The surface covered by the binder, an antibody Fv, ran along an acidic helix, through the loop that follows it, and onto a neighbouring patch of strand and loop. It belonged to a HicA-family addiction module toxin from Candidatus Lloydbacteria.

Target sequence: MGEGYRRKINNCTPANVLSMFDRLGGFSTKECRRHTKVTHDKTSSATLVPRHSKINRHLLRDIIEDYLVAKLGFDEEEVYKNLKC

Starting binder: VH: EVQLQESGPSLVKPSQTLSLTCSVTGDSVTRNRWSWIRKFPGNKLEYMGYILSSGRTKYHPSLKSRISITRDTSKNQYYLQLNSVTTEDTATYYCARIPLVYWGQGTSVTVSS VL: DIVLTQSPATLSVTPGDSVSLSCRASQSVNAFFHWYQQKSHESPRLLIKYADELESGIPSRFSGSGSGTDFTLSINSVETEDFGMYFCQQWFTDLLTFGGGTKLEIK

A model of the two together, with the target as the first chain:
């Protein structure tokens, strides 16, 4: 169950990750030169998504585990369902 | 549907270790944040700590020297160990998943000679 | 620790009354703030998340407001099933804390 989700994060693009935030809802984005700032509207907590190249899988796992799940309280399975890479 | 169920002794002697098990169905303990919470007589709730999908833990500072939260992924269970208990540890203990929508039914533990 | 102070400790009302429960945090928690209901012999039930978002399946007579340090749970037209304990909870820091609770009782 958790093992299957590890494979889903290996080939994600910035667009895939930003679409995940859009599908989850409640986030605003602002593009900068090297990254997009993603802000959770209710709490003002933010994270950064690189704009170029595939997303490093360790960075993506940290965004999911530390930001979405631990900080913001999202259900990890629902996050992965909305991550389509 | 995510379900959690606590199990363990209802009576523990002072100075011993309280050990509780949370059995999880409908989700994996390798995902999300899995916590222990207790309710004292008088309805005061205390968050004890949690374990993350990475295995990292965070404990309430007042319990840090006595608490351990671990898991067994093959059994889909996670555990509370609380060492050196006193009568002040008498409470109803709950396991819960983040977000705190999913709670176990609670298990009453009395610490008494 | 972030201390959450709930008031009043007990609120006695007749079904049909509208009520407000207060919770004050010792420092700002932004909107990392949630409300729970707990009836006798039951587990806590999440009512409101992020200060004002109604949890799925919770009746619309419940609502939340506030941000920062001052938060309110409102119940429009209390039903007999609403009597019980209400707890506020913050998750702004890694150390989650709960308020002391407000008992909503009949009359």
């Amino acid at each position: 169950m958790g093992e299957g989700y590890r494979r889903k994060i290996n080939n994600c693009t910035p667009a895939n990750v930003l679409s995940m935030f859009d599908r989850l809802g409640g986030f605003s984005t602002k593009e900068c030169r090297r990254h997009t700032k993603v802000t959770h509207d209710k709490t003002s907590s933010a994270t950064l998504v690189p704009r170029h190249s595939k997303i490093n899988r360790h960075l993506l796992r940290d965004i999911i585990e530390d930001y979405l799940v631990a900080k913001l309280g999202f259900d990890e399975e629902e996050v992965y369902k909305n991550l389509k890479c | 549907e995510v379900q959690l169920q606590e199990s363990g002794p209802s009576l523990v002697k002072p100075s011993q270790t309280l050990s509780l098990t949370c059995s999880v169905t409908g989700d994996s303990v390798t995902r999300n944040r899995w916590s222990w919470i207790r309710k004292f007589p008088g309805n005061k709730l205390e968050y004890m700590g949690y374990i993350l999908s990475s295995g990292r833990t965070k404990y309430h500072p007042s319990l840090k020297s006595r608490i351990s939260i671990t898991r067994d992924t093959s059994k889909n269970q996670y555990y509370l160990q609380l060492n050196s208990v006193t009568t002040e540890d008498t409470a109803t203990y709950y396991c819960a998943r983040i977000p705190l929508v999913y709670w176990g039914q609670g298990t009453s533990v009395t610490v008494s000679s | 620790d972030i201390v959450l102070t709930q008031s009043p400790a007990t609120l006695s009302v007749t079904p049909g009354d509208s009520v407000s429960l207060s919770c004050r945090a010792s420092q700002s928690v932004n909107a990392f703030f949630h409300w729970y209901q707990q009836k006798s012999h039951e587990s806590p039930r999440l009512l409101i998340k992020y200060a004002d978002e109604l949890e799925s399946g919770i009746p619309s007579r419940f609502s939340g407001s506030g941000s920062g340090t001052d938060f309110t749970l409102s119940i429009n037209s209390v039903e007999t099933e609403d009597f019980g304990m209400y707890f506020c909870q913050q998750w702004f820091t890694d150390l989650l804390t709960f308020g002391g609770g407000t008992k909503l009782e009949i009359k």

All structures and effects on binding described here were a model's predictions, and none was measured. Binder residues are marked HC (heavy chain) or LC (light chain) and numbered sequentially along each chain, not by an antibody scheme; unmarked residues are the target's. Each round modified the parent sequence, meaning the best design up to that point.

## Round 1: HC 31

HC p.Arg31Glu reversed the charge of a residue that lay against Tyr5 and formed a salt bridge with Glu77. Predicted affinity went down, and the parent sequence was kept. No reliable pose emerged, but a carboxylate beside Glu76 and Glu77 was probably repelled.

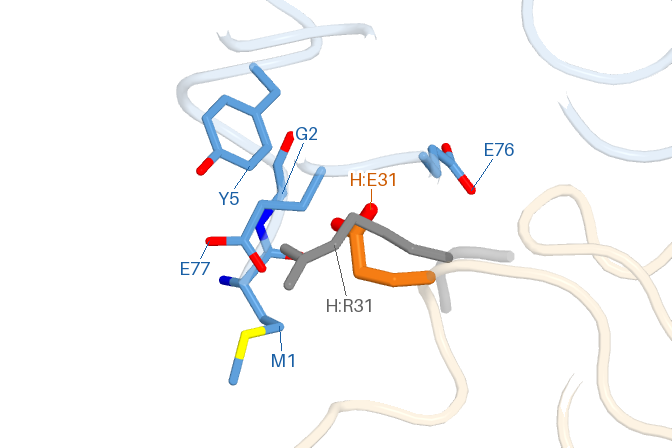
HC p.Arg31Glu is shown near Tyr5, Glu76 and Glu77, with the old side chain gray, the new one orange and target residues blue. Here and below, any dashes link polar atoms that lie close in one sampled model; the discussion ignores those that don't recur across predictions.

## Round 2: HC 57

HC p.Thr57Ala trimmed a CDR-H2 residue that had no stable contact with the target. This made for a worse binder in the prediction and was discarded. The variant could not be placed with confidence, and contacts did not explain the loss; the threonine may have supported its loop.

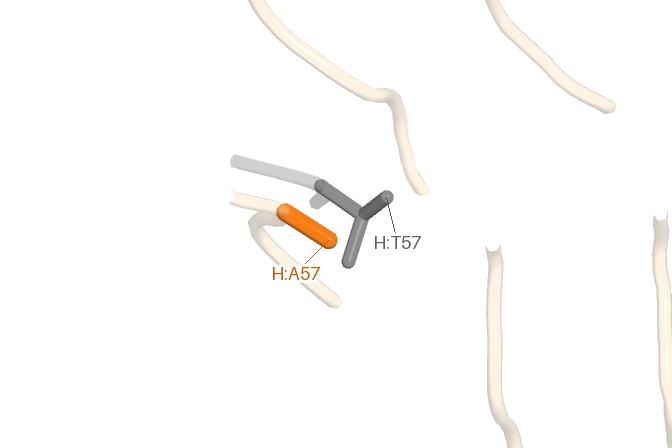
HC p.Thr57Ala is shown with no target residue close enough to draw.

## Round 3: LC 52

LC p.Asp52Gly removed a salt-bridge partner of Lys42. Variant and parent sequence were predicted to bind about equally, so the parent stayed. Glycine made no lasting contact, suggesting that the bridge was dispensable, perhaps because water competed for both charges.

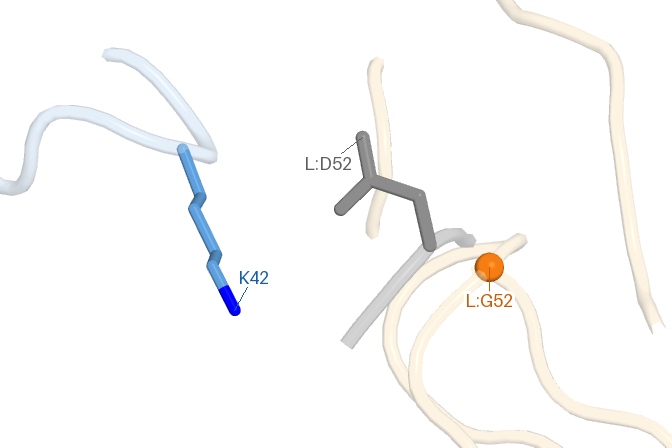
LC p.Asp52Gly is shown with Lys42.

## Round 4: HC 97

HC p.Arg97Ser replaced the CDR-H3 arginine that paired with Asp75. It produced looser predicted binding and was dropped. The pose was uncertain, but short, neutral serine presumably left Asp75 without its countercharge.

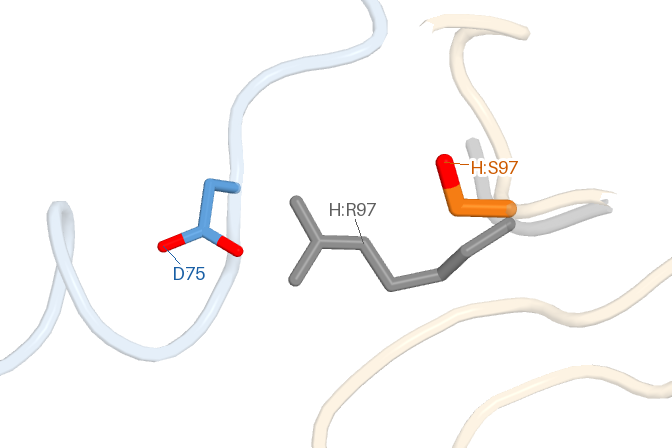
HC p.Arg97Ser is laid onto the earlier design's pose beside Asp75.

## Round 5: HC 28

HC p.Ser28Met lengthened a CDR-H1 residue with no steady hold on the target. When it was applied, computed binding stayed roughly flat, and it was not retained. The methionine rested against Met1, but a contact with a probably mobile chain end seemed to be worth little.

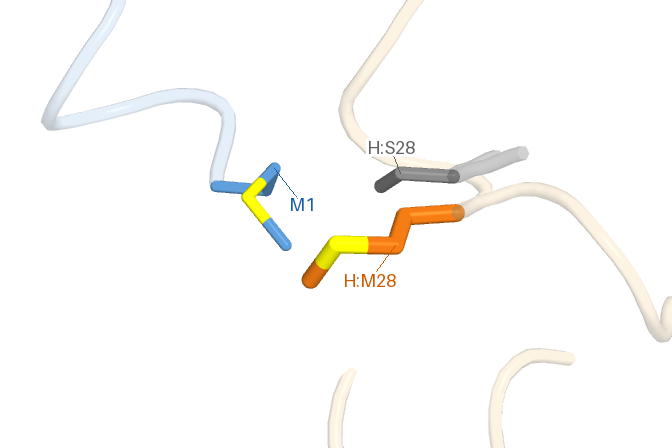
HC p.Ser28Met is shown with Met1.

## Round 6: LC 31 and LC 91

LC p.Ala31Gly/p.Trp91Ser changed an alanine that sat against Lys42 and a tryptophan that grazed Ala70 and Lys71. The pair left the Fv a weaker predicted binder and was set aside. No dependable pose resulted. Losing the large indole may have unsettled the binding surface, although this round could not separate the substitutions.

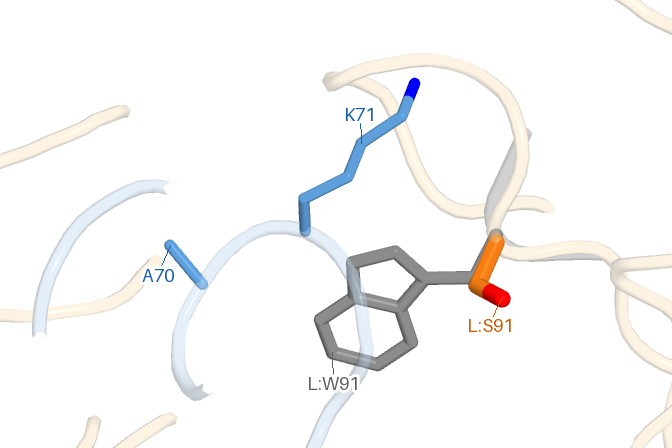
LC p.Trp91Ser is laid onto the earlier design's pose near Ala70 and Lys71.

## Round 7: HC 27

HC p.Asp27Tyr replaced a carboxylate that lay close to the like charge of Asp75. Predicted affinity stayed about the same, and the parent sequence stood. Tyrosine hydrogen-bonded to Asp75 and the Glu77 backbone and leaned on both residues, while HC Arg31 settled against Glu77. The richer contacts did not account for the flat result.

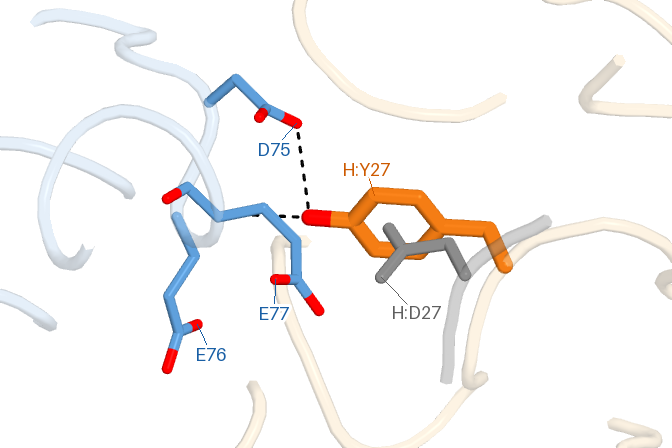
HC p.Asp27Tyr is shown with Asp75, Glu76 and Glu77.

## Round 8: LC 32

LC p.Phe32Leu exchanged a ring nestled among Thr43, Ser45, Lys71 and Leu72. This made for an essentially unchanged binder in the model and was not adopted. Leucine kept only the Thr43 contact, so the ring's wider reach apparently added little.

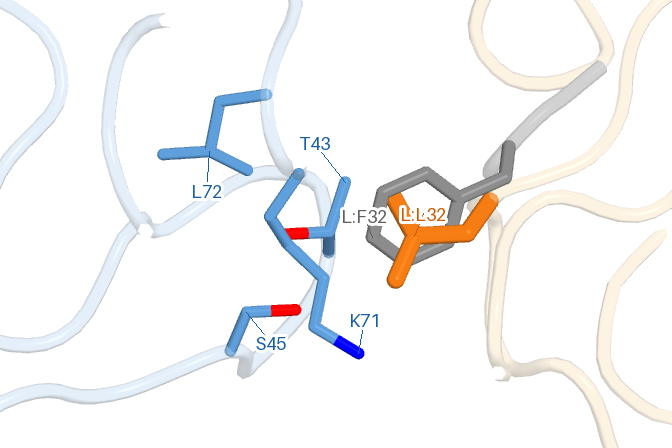
LC p.Phe32Leu is shown with Thr43, Ser45, Lys71 and Leu72.

## Round 9: HC 98

HC p.Ile98His altered a CDR-H3 residue that only brushed Val69 and Gly73. The variant was predicted to bind more tightly and became the parent sequence. Histidine lay against Ala70 and hydrogen-bonded to its backbone; elsewhere, LC Trp91 met Leu72 and HC Ser54 lost its hydrogen bonds to Glu65. Carbonyls at the end of a helix lack their usual partners, so a donor probably suited this spot better than isoleucine.

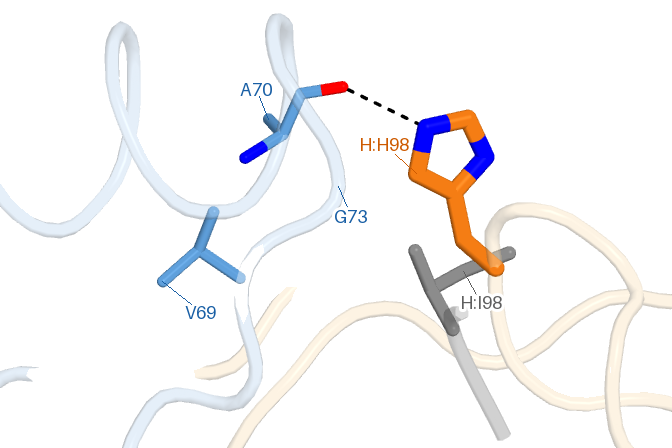
HC p.Ile98His is shown with Val69, Ala70 and Gly73.

## Round 10: LC 31

LC p.Ala31Asp put a carboxylate in place of the methyl group beside Lys42. It produced far looser predicted binding and was rejected. With no trustworthy pose, the cause was uncertain. Crowding, or the cost of stripping water from a charge, may have outweighed any attraction to the lysine.

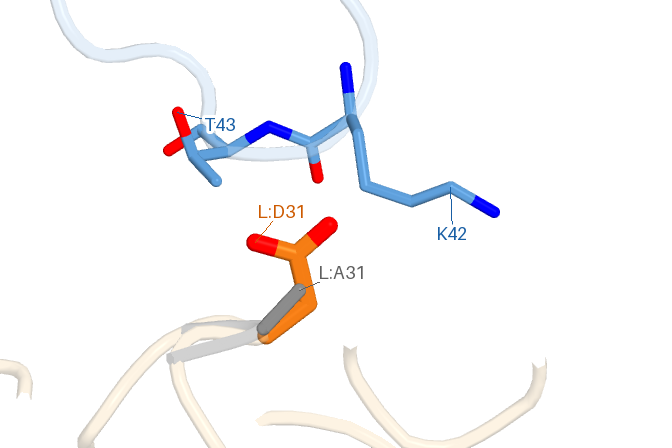
LC p.Ala31Asp is laid onto the earlier design's pose near Lys42 and Thr43.

## Round 11: HC 54

HC p.Ser54Leu replaced a serine that no longer held Glu65. With this substitution, modelled binding went down, and the parent sequence remained. Leucine only skimmed Arg61 and Glu65, though LC Asn30 gained a hydrogen bond to the Thr43 backbone. A purely hydrophobic group was probably a poor match for this charged helix face.

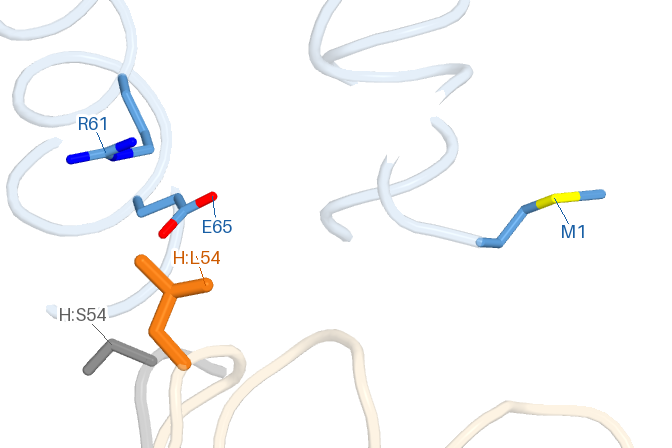
HC p.Ser54Leu is shown with Met1, Arg61 and Glu65.

## Round 12: HC 31

HC p.Arg31Ser shortened an arginine that now rested on Tyr5 and Glu76. It left the Fv about as good a predicted binder and was not carried forward. Serine hydrogen-bonded to Tyr5 and touched Glu76, and LC Asn30 again reached the Thr43 backbone. Read with round 1, this suggested that avoiding a negative charge here mattered more than supplying a positive one.

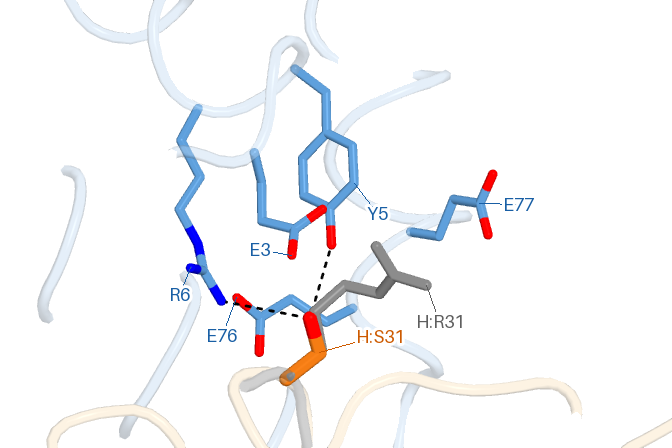
HC p.Arg31Ser is shown with Tyr5, Glu76 and Glu77.

## Round 13: HC 57 and HC 99

HC p.Thr57Ala/p.Pro99Asn changed the non-contacting threonine together with a proline that lay against Gly73. Predicted affinity fell, and the pair was discarded. The model found no convincing pose. Because HC p.Thr57Ala alone had been unfavourable in round 2, the proline's contribution remained unknown.

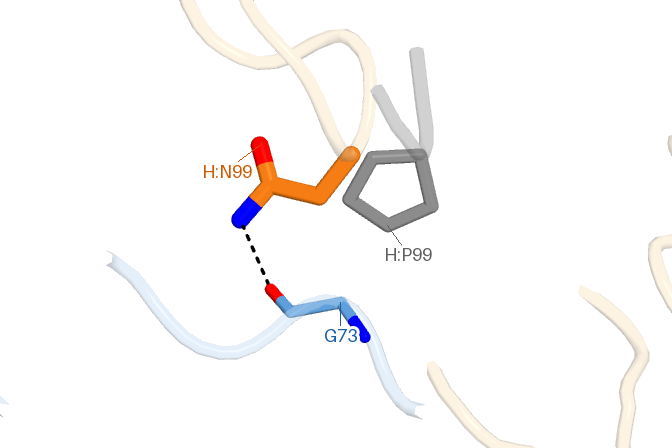
HC p.Pro99Asn is shown with Gly73.

## Round 14: HC 54 and LC 52

HC p.Ser54Arg/LC p.Asp52Ser replaced a serine without steady contacts and the aspartate paired with Lys42. This made for a far better predicted binder, which became the parent sequence. Arginine formed salt bridges with Asp62, Glu65 and Asp66 and lay along Glu65 and Arg61, despite the latter's like charge. LC Ser52 made no stable contact, and LC Asn30 bonded to the Thr43 backbone.

A long cation reaching an acidic cluster was the likeliest explanation, consistent with the poor showing of leucine there and the neutral loss of LC Asp52 in round 3. Neither substitution was tested alone, however.

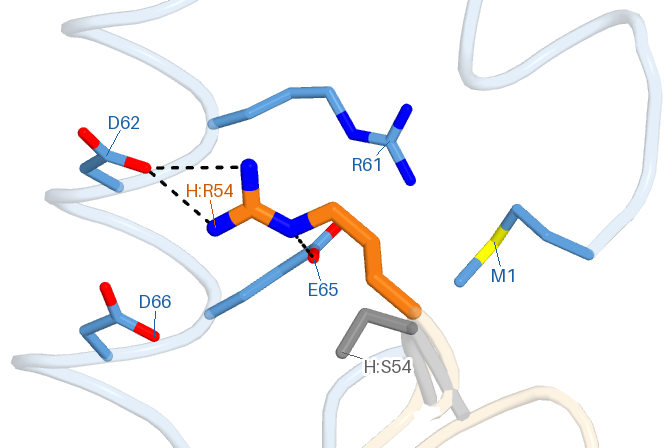
HC p.Ser54Arg is shown with Arg61, Asp62, Glu65 and Asp66.

## Round 15: HC 33

HC p.Arg33Phe replaced an arginine that lay on Ala70 and hydrogen-bonded to its backbone. The variant was predicted to bind far more weakly than the parent sequence and was dropped. Phenylalanine covered Val69 and Ala70, LC Trp91 traded its Leu72 contact for a hydrogen bond to the Ala70 backbone, and LC Asn30 released Thr43. Nonpolar contact apparently could not replace a positively charged donor at this helix end.

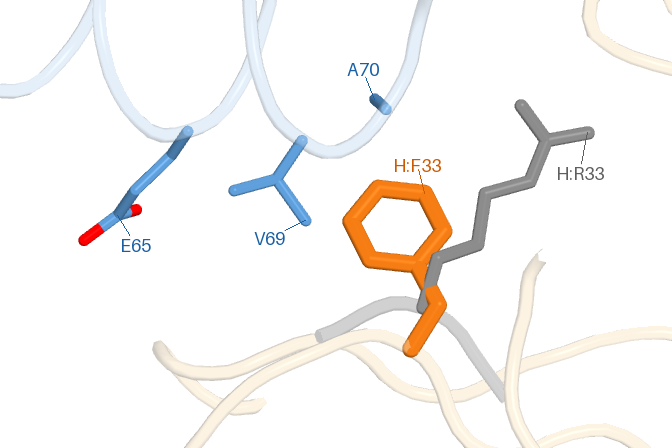
HC p.Arg33Phe is shown with Glu65, Val69 and Ala70.

## Round 16: LC 30

LC p.Asn30Leu removed the amide bonded to the Thr43 backbone. It produced roughly equivalent predicted binding, so the parent sequence was kept. Leucine scarcely reached Thr43. HC Ser53 gained a hydrogen bond to Glu76 and HC His98 one to the Lys71 backbone, while HC Arg54 lost Asp62 and LC Tyr50 lost its bond to the Leu72 backbone. These shifts may have cancelled out.

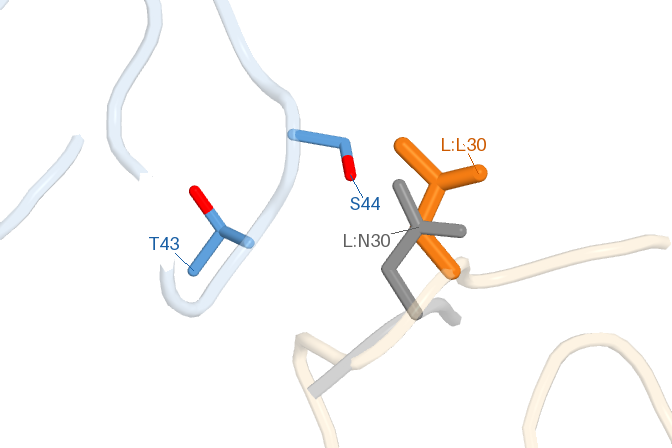
LC p.Asn30Leu is shown with Thr43 and Ser44.

## Round 17: LC 31

LC p.Ala31Gly, this time alone, removed a methyl group that now just grazed Lys42. Predicted binding went up, and the variant became the parent sequence. Glycine lightly touched Lys42 and Thr43, and HC His98 gained a hydrogen bond to the Lys71 backbone, while LC Asn30 and LC Tyr50 lost theirs to the Thr43 and Leu72 backbones.

These contacts did not clearly explain the gain, but extra room or flexibility would fit the penalty for aspartate here. The result also cast suspicion on LC p.Trp91Ser in round 6, although the parent sequence had changed since then.

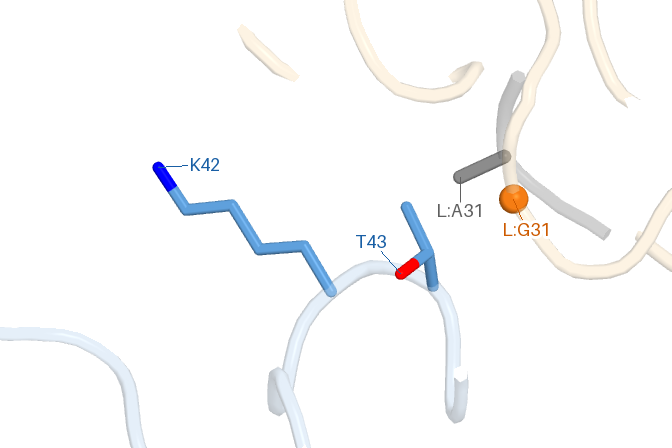
LC p.Ala31Gly is shown with Lys42 and Thr43.

## The resulting design

The best design overall carried HC p.Ser54Arg/p.Ile98His and LC p.Ala31Gly/p.Asp52Ser. It was predicted to bind far better than the starting Fv, with a confidently modelled interface.

Final binder: VH: EVQLQESGPSLVKPSQTLSLTCSVTGDSVTRNRWSWIRKFPGNKLEYMGYILSRGRTKYHPSLKSRISITRDTSKNQYYLQLNSVTTEDTATYYCARHPLVYWGQGTSVTVSS VL: DIVLTQSPATLSVTPGDSVSLSCRASQSVNGFFHWYQQKSHESPRLLIKYASELESGIPSRFSGSGSGTDFTLSINSVETEDFGMYFCQQWFTDLLTFGGGTKLEIK

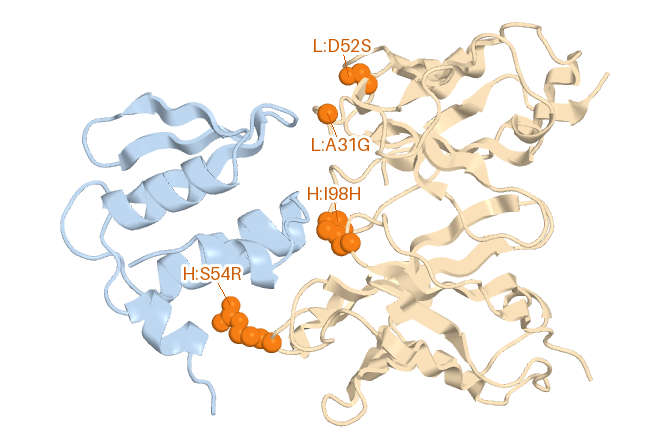
The final complex is shown with the target pale blue, the binder pale orange and the side chains that differ from the start as orange spheres.

The predictions favoured long, positively charged side chains facing the target's acids: arginine at HC 54 for Asp62 and Glu65, and at HC 97 for Asp75. HC Arg56 with Asp66, and HC Asn32 with Asp75 and Glu76, also held the modelled interface but were never varied. At the helix end, the predictions favoured hydrogen-bond donors, with HC Arg33 and HC His98 meeting the Ala70 backbone and the histidine also reaching that of Lys71.

Beside Lys42 they favoured glycine at LC 31 and did not require an acid at LC 52, while LC 32 accepted either hydrophobic residue tried. HC Thr57 and, less certainly, LC Trp91 appeared worth keeping. The choices to avoid, by prediction, were acids at HC 31 or LC 31, loss of the charge at HC 97, and purely hydrophobic side chains at HC 33 or HC 54.